The binder covers a patch of an FCP1 homology domain-containing protein where a helical stretch runs through short loops into a strand. The surface mixes aromatic and aliphatic side chains with polar groups and exposed backbone. Against it sits a 76-residue helical minibinder, whose first and second helices face the target.

Target sequence: MGGLIPRKKENICVDFDGVLNDYQGYDGDNLGRPRPGAKEFLEKLSKKYNVIIFSARNYTKIIPWLNKHNLQTYVHNVTGFKPAKVKCFVDDRAIQFDGDYDETLERISNFRTYWEEDG

Starting binder sequence: QELRVSEKRLSEVLRLFMNQVREDGLKESEIDDLLEGIEEMFIFMAEKQGLSDEEGRAYFEKYRDSYRQMLLAQVQ

In silico complex, binder last:
């Protein structure tokens, strides 16, 4: 009995816009297509972790999108609420805090996502 | 000519909806959006089988009230 119950996987939060979809800024209900490599990323990640999509977008729009692109099997949950027990966050709008407030303020001031290009 | 429902895909999509409902709750105001999401799954299945969007929508309409009742039972 105990040996038939797998160890509890750790949770990884993955942002939707700009991480999983081909995002160029908000475009209403147009969620775009999966980024190149997103499926392989989710497949590999879901083997070791519970993948939680953590997004401000309505789950009623994200879940059909996952189905459309055959990604649903790799995802444990879709939520707009920050889960309590998360190993880390994969987010294109994040700064990893290392304990240095002054450096973090400078990073914020210069922050741009990978998909924001300066002309 | 009839839509063939993939039970595996249906269960996978419904699992995600129910996981979210279980973890974060369901508001009555969300029911129509959620029903639309389920409808889009049937439209997708219809397209994969060479059927029209309307045929997928028509299939879902036969079960719309059943899905609605199931969701109403989950409303917090």
């Amino acid at each position: 009995m105990g040996g038939l119950i797998p160890r509890k996987k750790e949770n990884i939060c993955v942002d939707f816009d700009g991480v999983l979809n081909d995002y160029q800024g908000y475009d209403g209900d147009n969620l775009g297509r999966p980024r190149p490599g997103a499926k392989e990323f989710l497949e590999k990640l879901s083997k070791k972790y519970n993948v939680i999509i953590f997004s401000a977008r309505n789950y009623t729009k994200i879940i059909p999108w996952l189905n459309k692109h055959n990604l649903q099997t790799y995802v444990h949950n879709v939520t707009g609420f920050k889960p309590a027990k998360v190993k880390c966050f994969v987010d294109d709008r994040a700064i990893q805090f290392d304990g240095d407030y002054d450096e973090t303020l400078e990073r914020i001031s210069n922050f741009r996502t990978y998909w924001e290009e300066d002309g | 000519q009839e839509l063939r429902v993939s039970e595996k895909r249906l269960s996978e999509v419904l699992r995600l909806f129910m996981n979210q409902v279980r973890e974060d709750g369901l508001k009555e105001s969300e029911i129509d959006d959620l029903l639309e999401g389920i409808e889009e799954m049937f439209i997708f299945m219809a397209e994969k089988q060479g059927l029209s969007d309307e045929e997928g929508r028509a299939y879902f309409e036969k079960y719309r009230d059943s899905y609605r009742q199931m969701l109403l039972a989950q409303v917090q």

All structures here are computed, and each effect on binding is a prediction drawn from the modelled interface rather than a measurement. Each step makes one or more substitutions in the baseline, the best binder so far, and is compared with it.

What does Glu12→Gln do on the binder's first helix?

Prediction: Affinity is expected to stay about the same, and the starting design remains the baseline. Both side chains hydrogen-bond to the target's Gln72 and rest against it, which suggests that this contact does not need a negative charge.

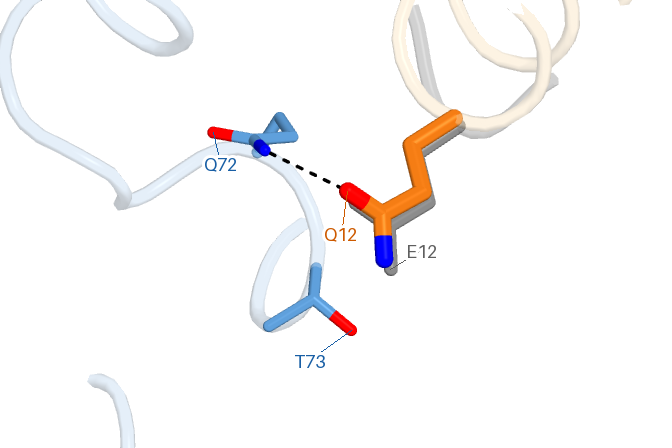
Glu12→Gln beside target Gln72 and Thr73, with the old side chain in gray, the new one in orange and target residues in blue. Throughout, dashed lines are the polar contacts of just the one model drawn; only those that persist from model to model count as bonds in the text.

What about Asn19→Ala + Leu34→Phe + Phe44→Met, spread over the first two helices?

Prediction: Predicted affinity decreases sharply, so the set is dropped. In the baseline, Asn19 hydrogen-bonds to the backbone of target His76, Leu34 lies against target Tyr59 and Thr60, and Phe44 leans on target Lys68. The variant cannot be placed reliably on the target, so its contacts are unknown, and no single substitution can be blamed.

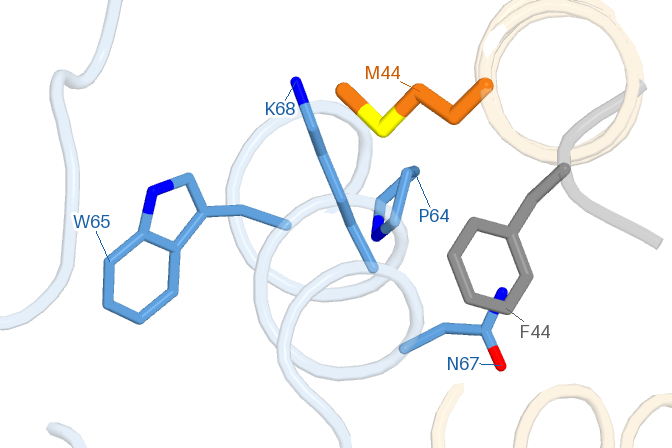
Phe44→Met near target Pro64, Trp65, Asn67 and Lys68.

How does the binder respond to Glu12→His + Glu23→Lys + Glu30→Lys?

Prediction: This set is expected to reduce affinity greatly and is discarded. Beforehand, Glu12 bonds to target Gln72, while Glu23 and Glu30 only graze target Asn77 and Tyr59, respectively. Afterward, no dependable binding arrangement emerges. The large shift toward positive charge may matter, but the individual effects cannot be separated.

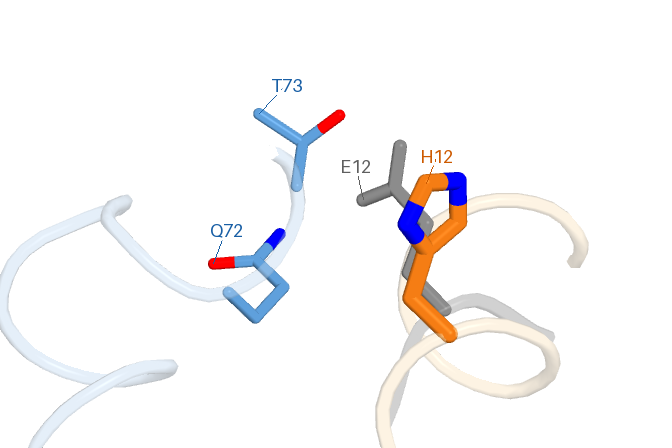
Glu12→His beside target Gln72 and Thr73.

What follows from Arg15→Asn on the first helix?

Prediction: Predicted affinity is lower, and Arg15 stays. The arginine hydrogen-bonds to the target backbone at Gln72 and Val75. Asparagine is probably too short to span that gap, although the variant's position on the target is too uncertain to confirm this.

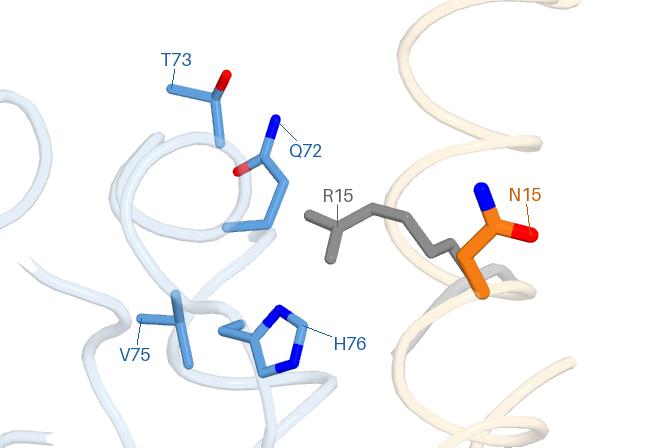
Arg15→Asn with target Gln72, Thr73, Val75 and His76.

Farther along that helix, what does Asp24→Glu change?

Prediction: Predicted affinity is essentially unchanged, and the baseline stands. The longer acid still hydrogen-bonds to target Thr79 and touches target Phe81. Elsewhere, binder Glu12 gains a hydrogen bond to target Thr73, while binder Gln20 loses a backbone hydrogen bond with target Asn77.

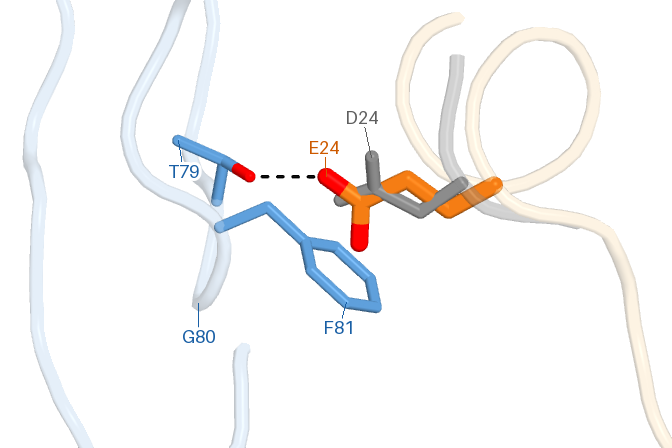
Asp24→Glu next to target Thr79, Gly80 and Phe81.

And Asp24→Asn at the same site?

Prediction: This substitution is expected to enhance affinity, and it enters the baseline. Asn24 keeps the hydrogen bond to target Thr79 and the contact with target Phe81, while binder Glu40 comes to rest on target Pro64. Since both acids perform alike, removing the charge is the likely benefit: a neutral amide is easier to shield from water beside an aromatic ring.

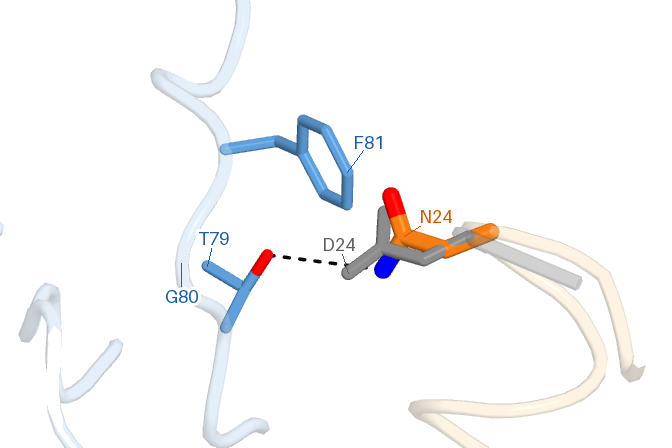
Asp24→Asn next to target Thr79, Gly80 and Phe81.

On the second helix, what is the effect of Phe44→Asp?

Prediction: Predicted affinity increases, so Asp44 is carried forward with Asn24. The phenylalanine simply lies against target Lys68. Aspartate keeps that contact and adds a hydrogen bond to target Asn67, and binder Lys48 now bonds to the backbone of target Lys68. A small acid plausibly suits these amide and amine neighbours better than a nonpolar ring does.

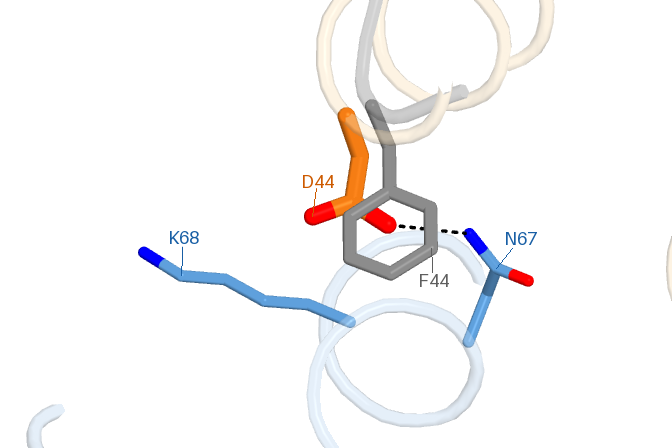
Phe44→Asp beside target Asn67 and Lys68.

One helical turn away, how does Lys48→Asp fare?

Prediction: It is expected to reduce affinity, and Lys48 is retained. The hydrogen bond to the backbone of target Lys68 disappears, and the aspartate finds no lasting contact. Binder Arg9 also stops leaning on target Asn67. A likely cause is that lysine can reach out and donate a hydrogen bond, which a short carboxylate cannot.

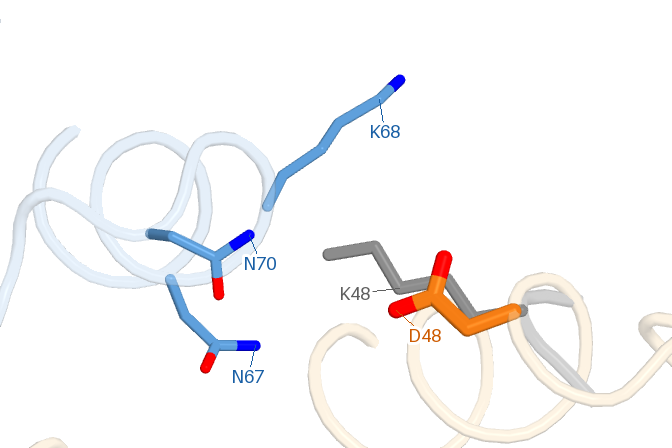
Lys48→Asp near target Asn67, Lys68 and Asn70.

What does Glu12→Gln do with Asn24 and Asp44 in place?

Prediction: Again, predicted affinity is about level, and Glu12 stays. In this baseline the glutamate hydrogen-bonds to target Gln72 and Thr73. Glutamine keeps only the contacts with Gln72, so the bond to Thr73 appears to add little.

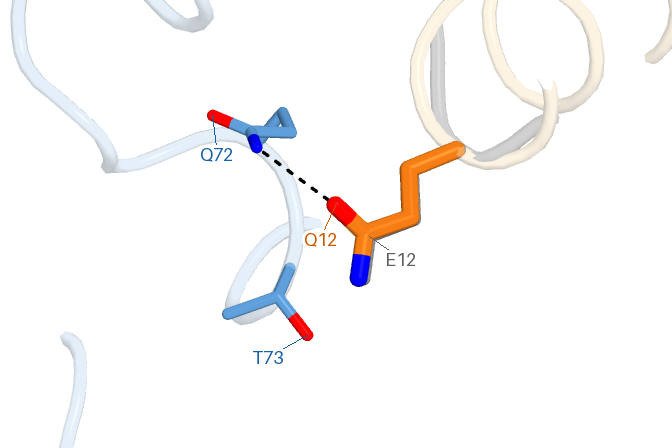
Glu12→Gln with target Gln72 and Thr73.

What happens with Phe17→Trp, midway along the first helix?

Prediction: Predicted affinity decreases, and the baseline is unchanged. Both rings sit against target Tyr59, Thr60, Ile63 and Pro64. Around them, binder Glu30 and Met41 pick up contacts with target Tyr59 and Asn67, respectively, while binder Glu40 leaves target Pro64. These shifts suggest that the bulkier ring nudges the second helix into a less favorable fit.

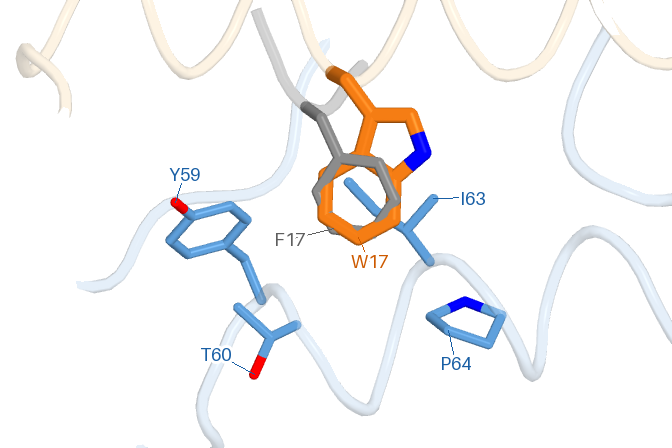
Phe17→Trp against target Tyr59, Thr60, Ile63 and Pro64.

A turn farther on, what comes of Gln20→Met?

Prediction: Predicted affinity is much lower, so Gln20 remains. Glutamine touches target Tyr59, whereas methionine also reaches target Ile63 and Val78 and makes a backbone hydrogen bond with target Asn77. Binder Asn24 and Glu30 gain contacts too. However, binder Arg9, Glu12 and Phe17 lose their packing against target Asn67, Gln72 and Tyr59, respectively. The local gains may come at the expense of how the whole helix sits.

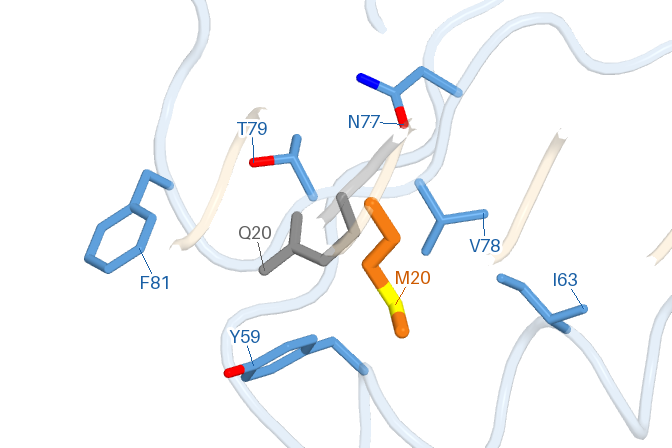
Gln20→Met among target Tyr59, Ile63, Asn77 and Val78.

How about an aromatic ring there, with Gln20→Phe?

Prediction: This too is expected to reduce affinity greatly, and it is not kept. Phenylalanine preserves the contact with target Tyr59 and extends to target Val78 and Thr79, so the contacts alone do not explain the loss. One reading that also fits methionine is that this site, beside the target's strand, prefers a polar side chain.

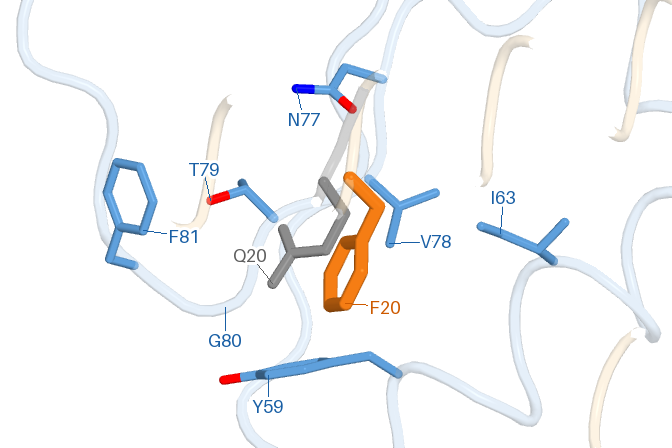
Gln20→Phe among target Tyr59, Val78, Thr79 and Phe81.

Back in the middle of that helix, what does Phe17→His do?

Prediction: Predicted affinity is lower, and Phe17 keeps its place. Histidine still touches target Tyr59 and Ile63 but no longer reaches target Thr60 or Pro64. Binder Glu40 also leaves target Pro64, while binder Met41 settles on target Pro64 and Asn67, and binder Leu16 on target His76. The smaller, more polar ring probably covers this largely nonpolar patch less well.

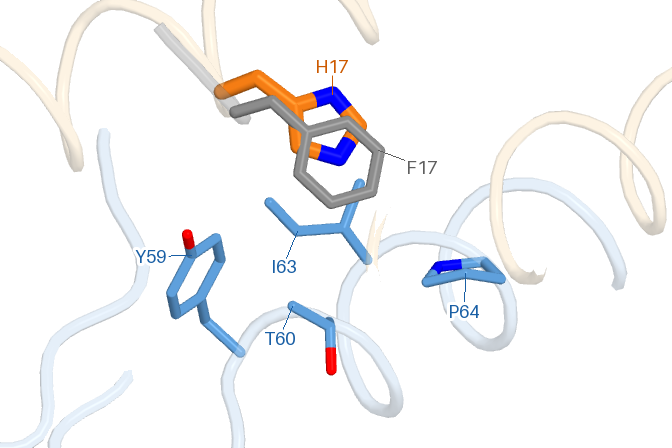
Phe17→His near target Tyr59, Thr60, Ile63 and Pro64.

What does Asp33→Tyr bring to the second helix?

Prediction: Predicted affinity decreases steeply, and Asp33 stays. Either residue touches target Thr60, but with tyrosine the salt bridge between binder Glu36 and target Lys61 is lost. Replacing a small acid with a large ring may disturb this charged neighbourhood, though that may not account for so large a drop.

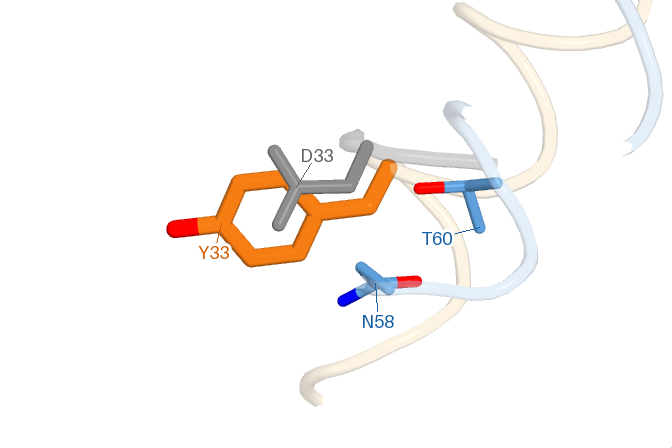
Asp33→Tyr near target Asn58 and Thr60.

What is the combined effect of Arg9→Gln + Gln20→Met + Glu23→Gln on the first helix?

Prediction: The step gives far lower predicted affinity and is set aside. Gln9 still bonds to the side chain of target Asn67 but lacks arginine's bonds to that residue's backbone and to target Asn70. Met20 spreads from target Tyr59 onto Val78 and Thr79, and Gln23 keeps glutamate's hydrogen bond to target Asn77. Despite some new packing elsewhere, binder Phe17 and Asp33 leave target Thr60, and the salt bridge to target Lys61 breaks. Met20 is very costly even alone, so the other substitutions are hard to judge.

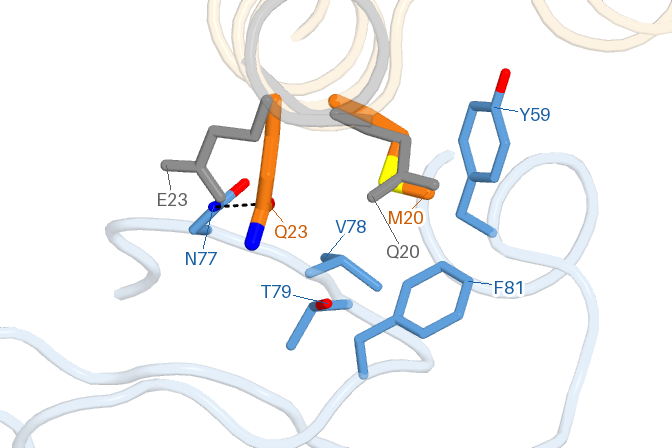
Gln20→Met + Glu23→Gln with target Tyr59, Asn77, Val78 and Thr79.

Where does Asn24→Val leave the design?

Prediction: Predicted affinity is lower, and Asn24 is retained. Both residues contact target Phe81, and binder Glu12 and Gln20 gain packing on target Thr73 and Thr79, respectively, so the contacts offer no clear cause. Valine cannot form the side-chain hydrogen bond to target Thr79 that asparagine makes in some models, which hints that polarity matters here as well as neutrality.

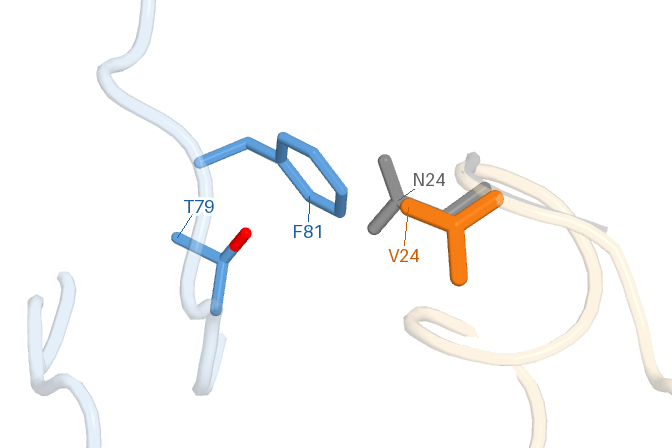
Asn24→Val next to target Thr79 and Phe81.

What results from Asp44→Glu on the second helix?

Prediction: The substitution is expected to reduce affinity, so the baseline keeps Asp44. Glutamate still rests against target Lys68, but the hydrogen bond to target Asn67 is gone. With the charge unchanged, length is the likely issue: the extra carbon may carry the carboxylate out of position for that bond.

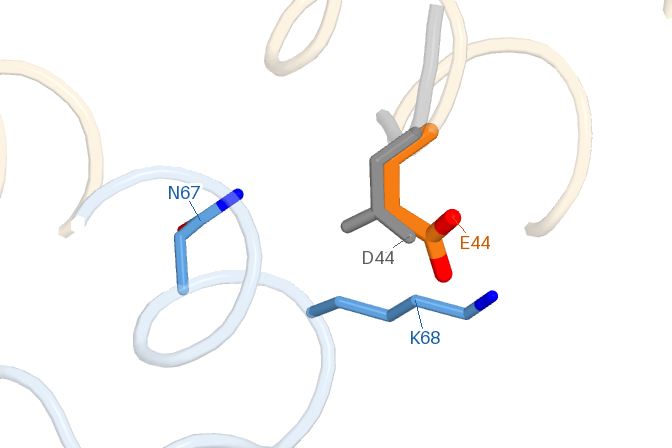
Asp44→Glu beside target Asn67 and Lys68.

How does Phe17→Pro play out on the first helix?

Prediction: There is a large decrease in predicted affinity, and Phe17 remains. Of the ring's partners, target Tyr59, Thr60, Ile63 and Pro64, proline touches only Ile63. Two turns away, binder Arg9 loses its packing on target Asn67 and its hydrogen bonds to that residue's backbone and to target Asn70. Proline lacks the backbone hydrogen that helps hold a helix together, so a kink may compound the loss of the ring.

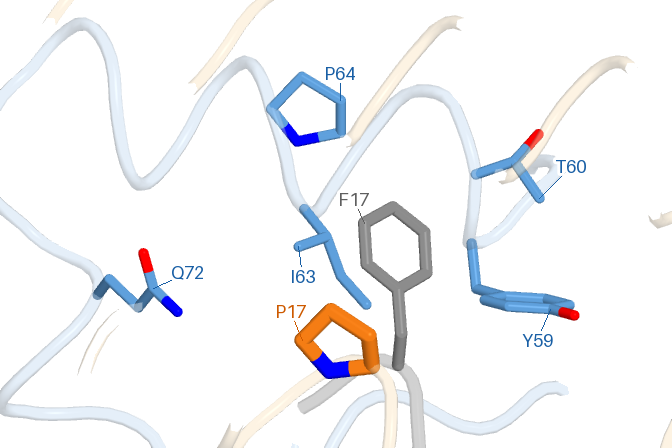
Phe17→Pro near target Tyr59, Thr60, Ile63 and Pro64.

What comes of Leu34→Val + Met41→Phe + Gln69→Glu, across the second and third helices?

Prediction: Predicted affinity is higher, and all three substitutions join the baseline. Val34 keeps leucine's contacts with target Tyr59 and Thr60. Phe41 lies against target Asn67, which methionine only brushes, and position 69, on the third helix, has no consistent target contact before or after. Binder Gln20 gains a hydrogen bond to target Thr79, and binder Glu12 settles against target Thr73. On the other hand, binder Arg9 stops leaning on target Asn67, and binder Glu36 loses its salt bridge to target Lys61. A snugger fit of the second helix is plausible, but the gain cannot be assigned to any one substitution.

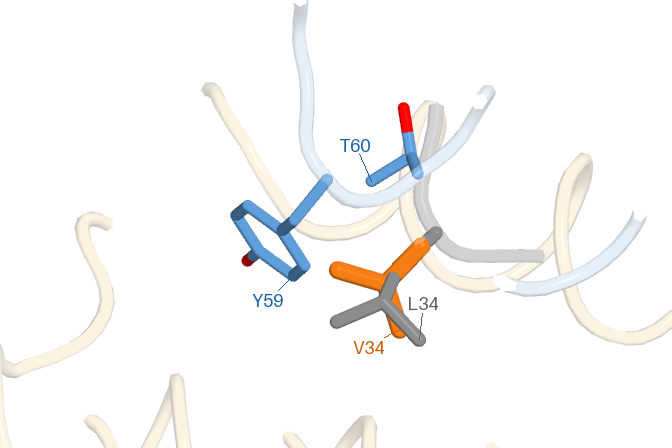
Leu34→Val against target Tyr59 and Thr60.

That step gives the best design overall, which carries Asp24→Asn + Leu34→Val + Met41→Phe + Phe44→Asp + Gln69→Glu. Its predicted affinity is far higher than that of the starting binder, and its interface is modelled with confidence.

Final binder sequence: QELRVSEKRLSEVLRLFMNQVRENGLKESEIDDVLEGIEEFFIDMAEKQGLSDEEGRAYFEKYRDSYREMLLAQVQ

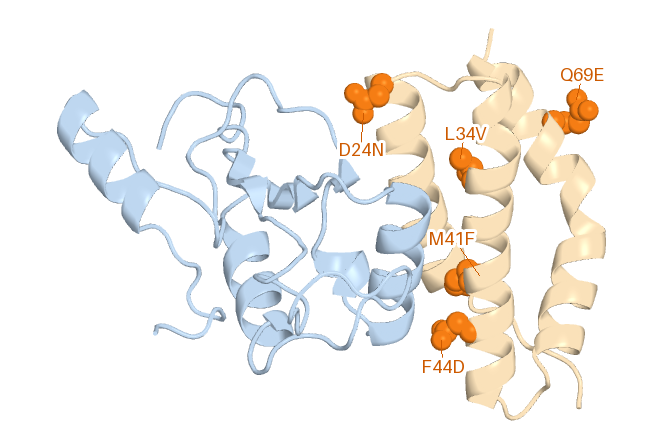
The whole final complex, with the target in pale blue, the binder in pale orange and the side chains that differ from the start as orange spheres.

Against this target, the predictions favor a closely fitted nonpolar centre surrounded by polar side chains of suitable length. Binder Phe17 covers target Tyr59, Thr60, Ile63 and Pro64, flanked by binder Val13, Leu16, Val34 and Phe41. Around that centre, the long donors Arg9, Arg15 and Lys48 reach from the binder to the target's backbone, as does binder Asn19. Beside target Thr79, the predictions favor neutral amides, with glutamine at binder position 20 and asparagine at 24. Beside target Asn67 and Lys68, they favor a short acid at binder position 44, while binder position 12 accepts either glutamate or glutamine.

The same predictions argue against tryptophan, histidine or proline at binder position 17, nonpolar residues at 20 or 24, and a bulky ring at 33. They also discourage short side chains at 15 and 48 and a longer acid at 44. Extra packing alone is a poor guide on this surface, where the favored designs keep phenylalanine at the centre and hydrogen-bonding groups around it.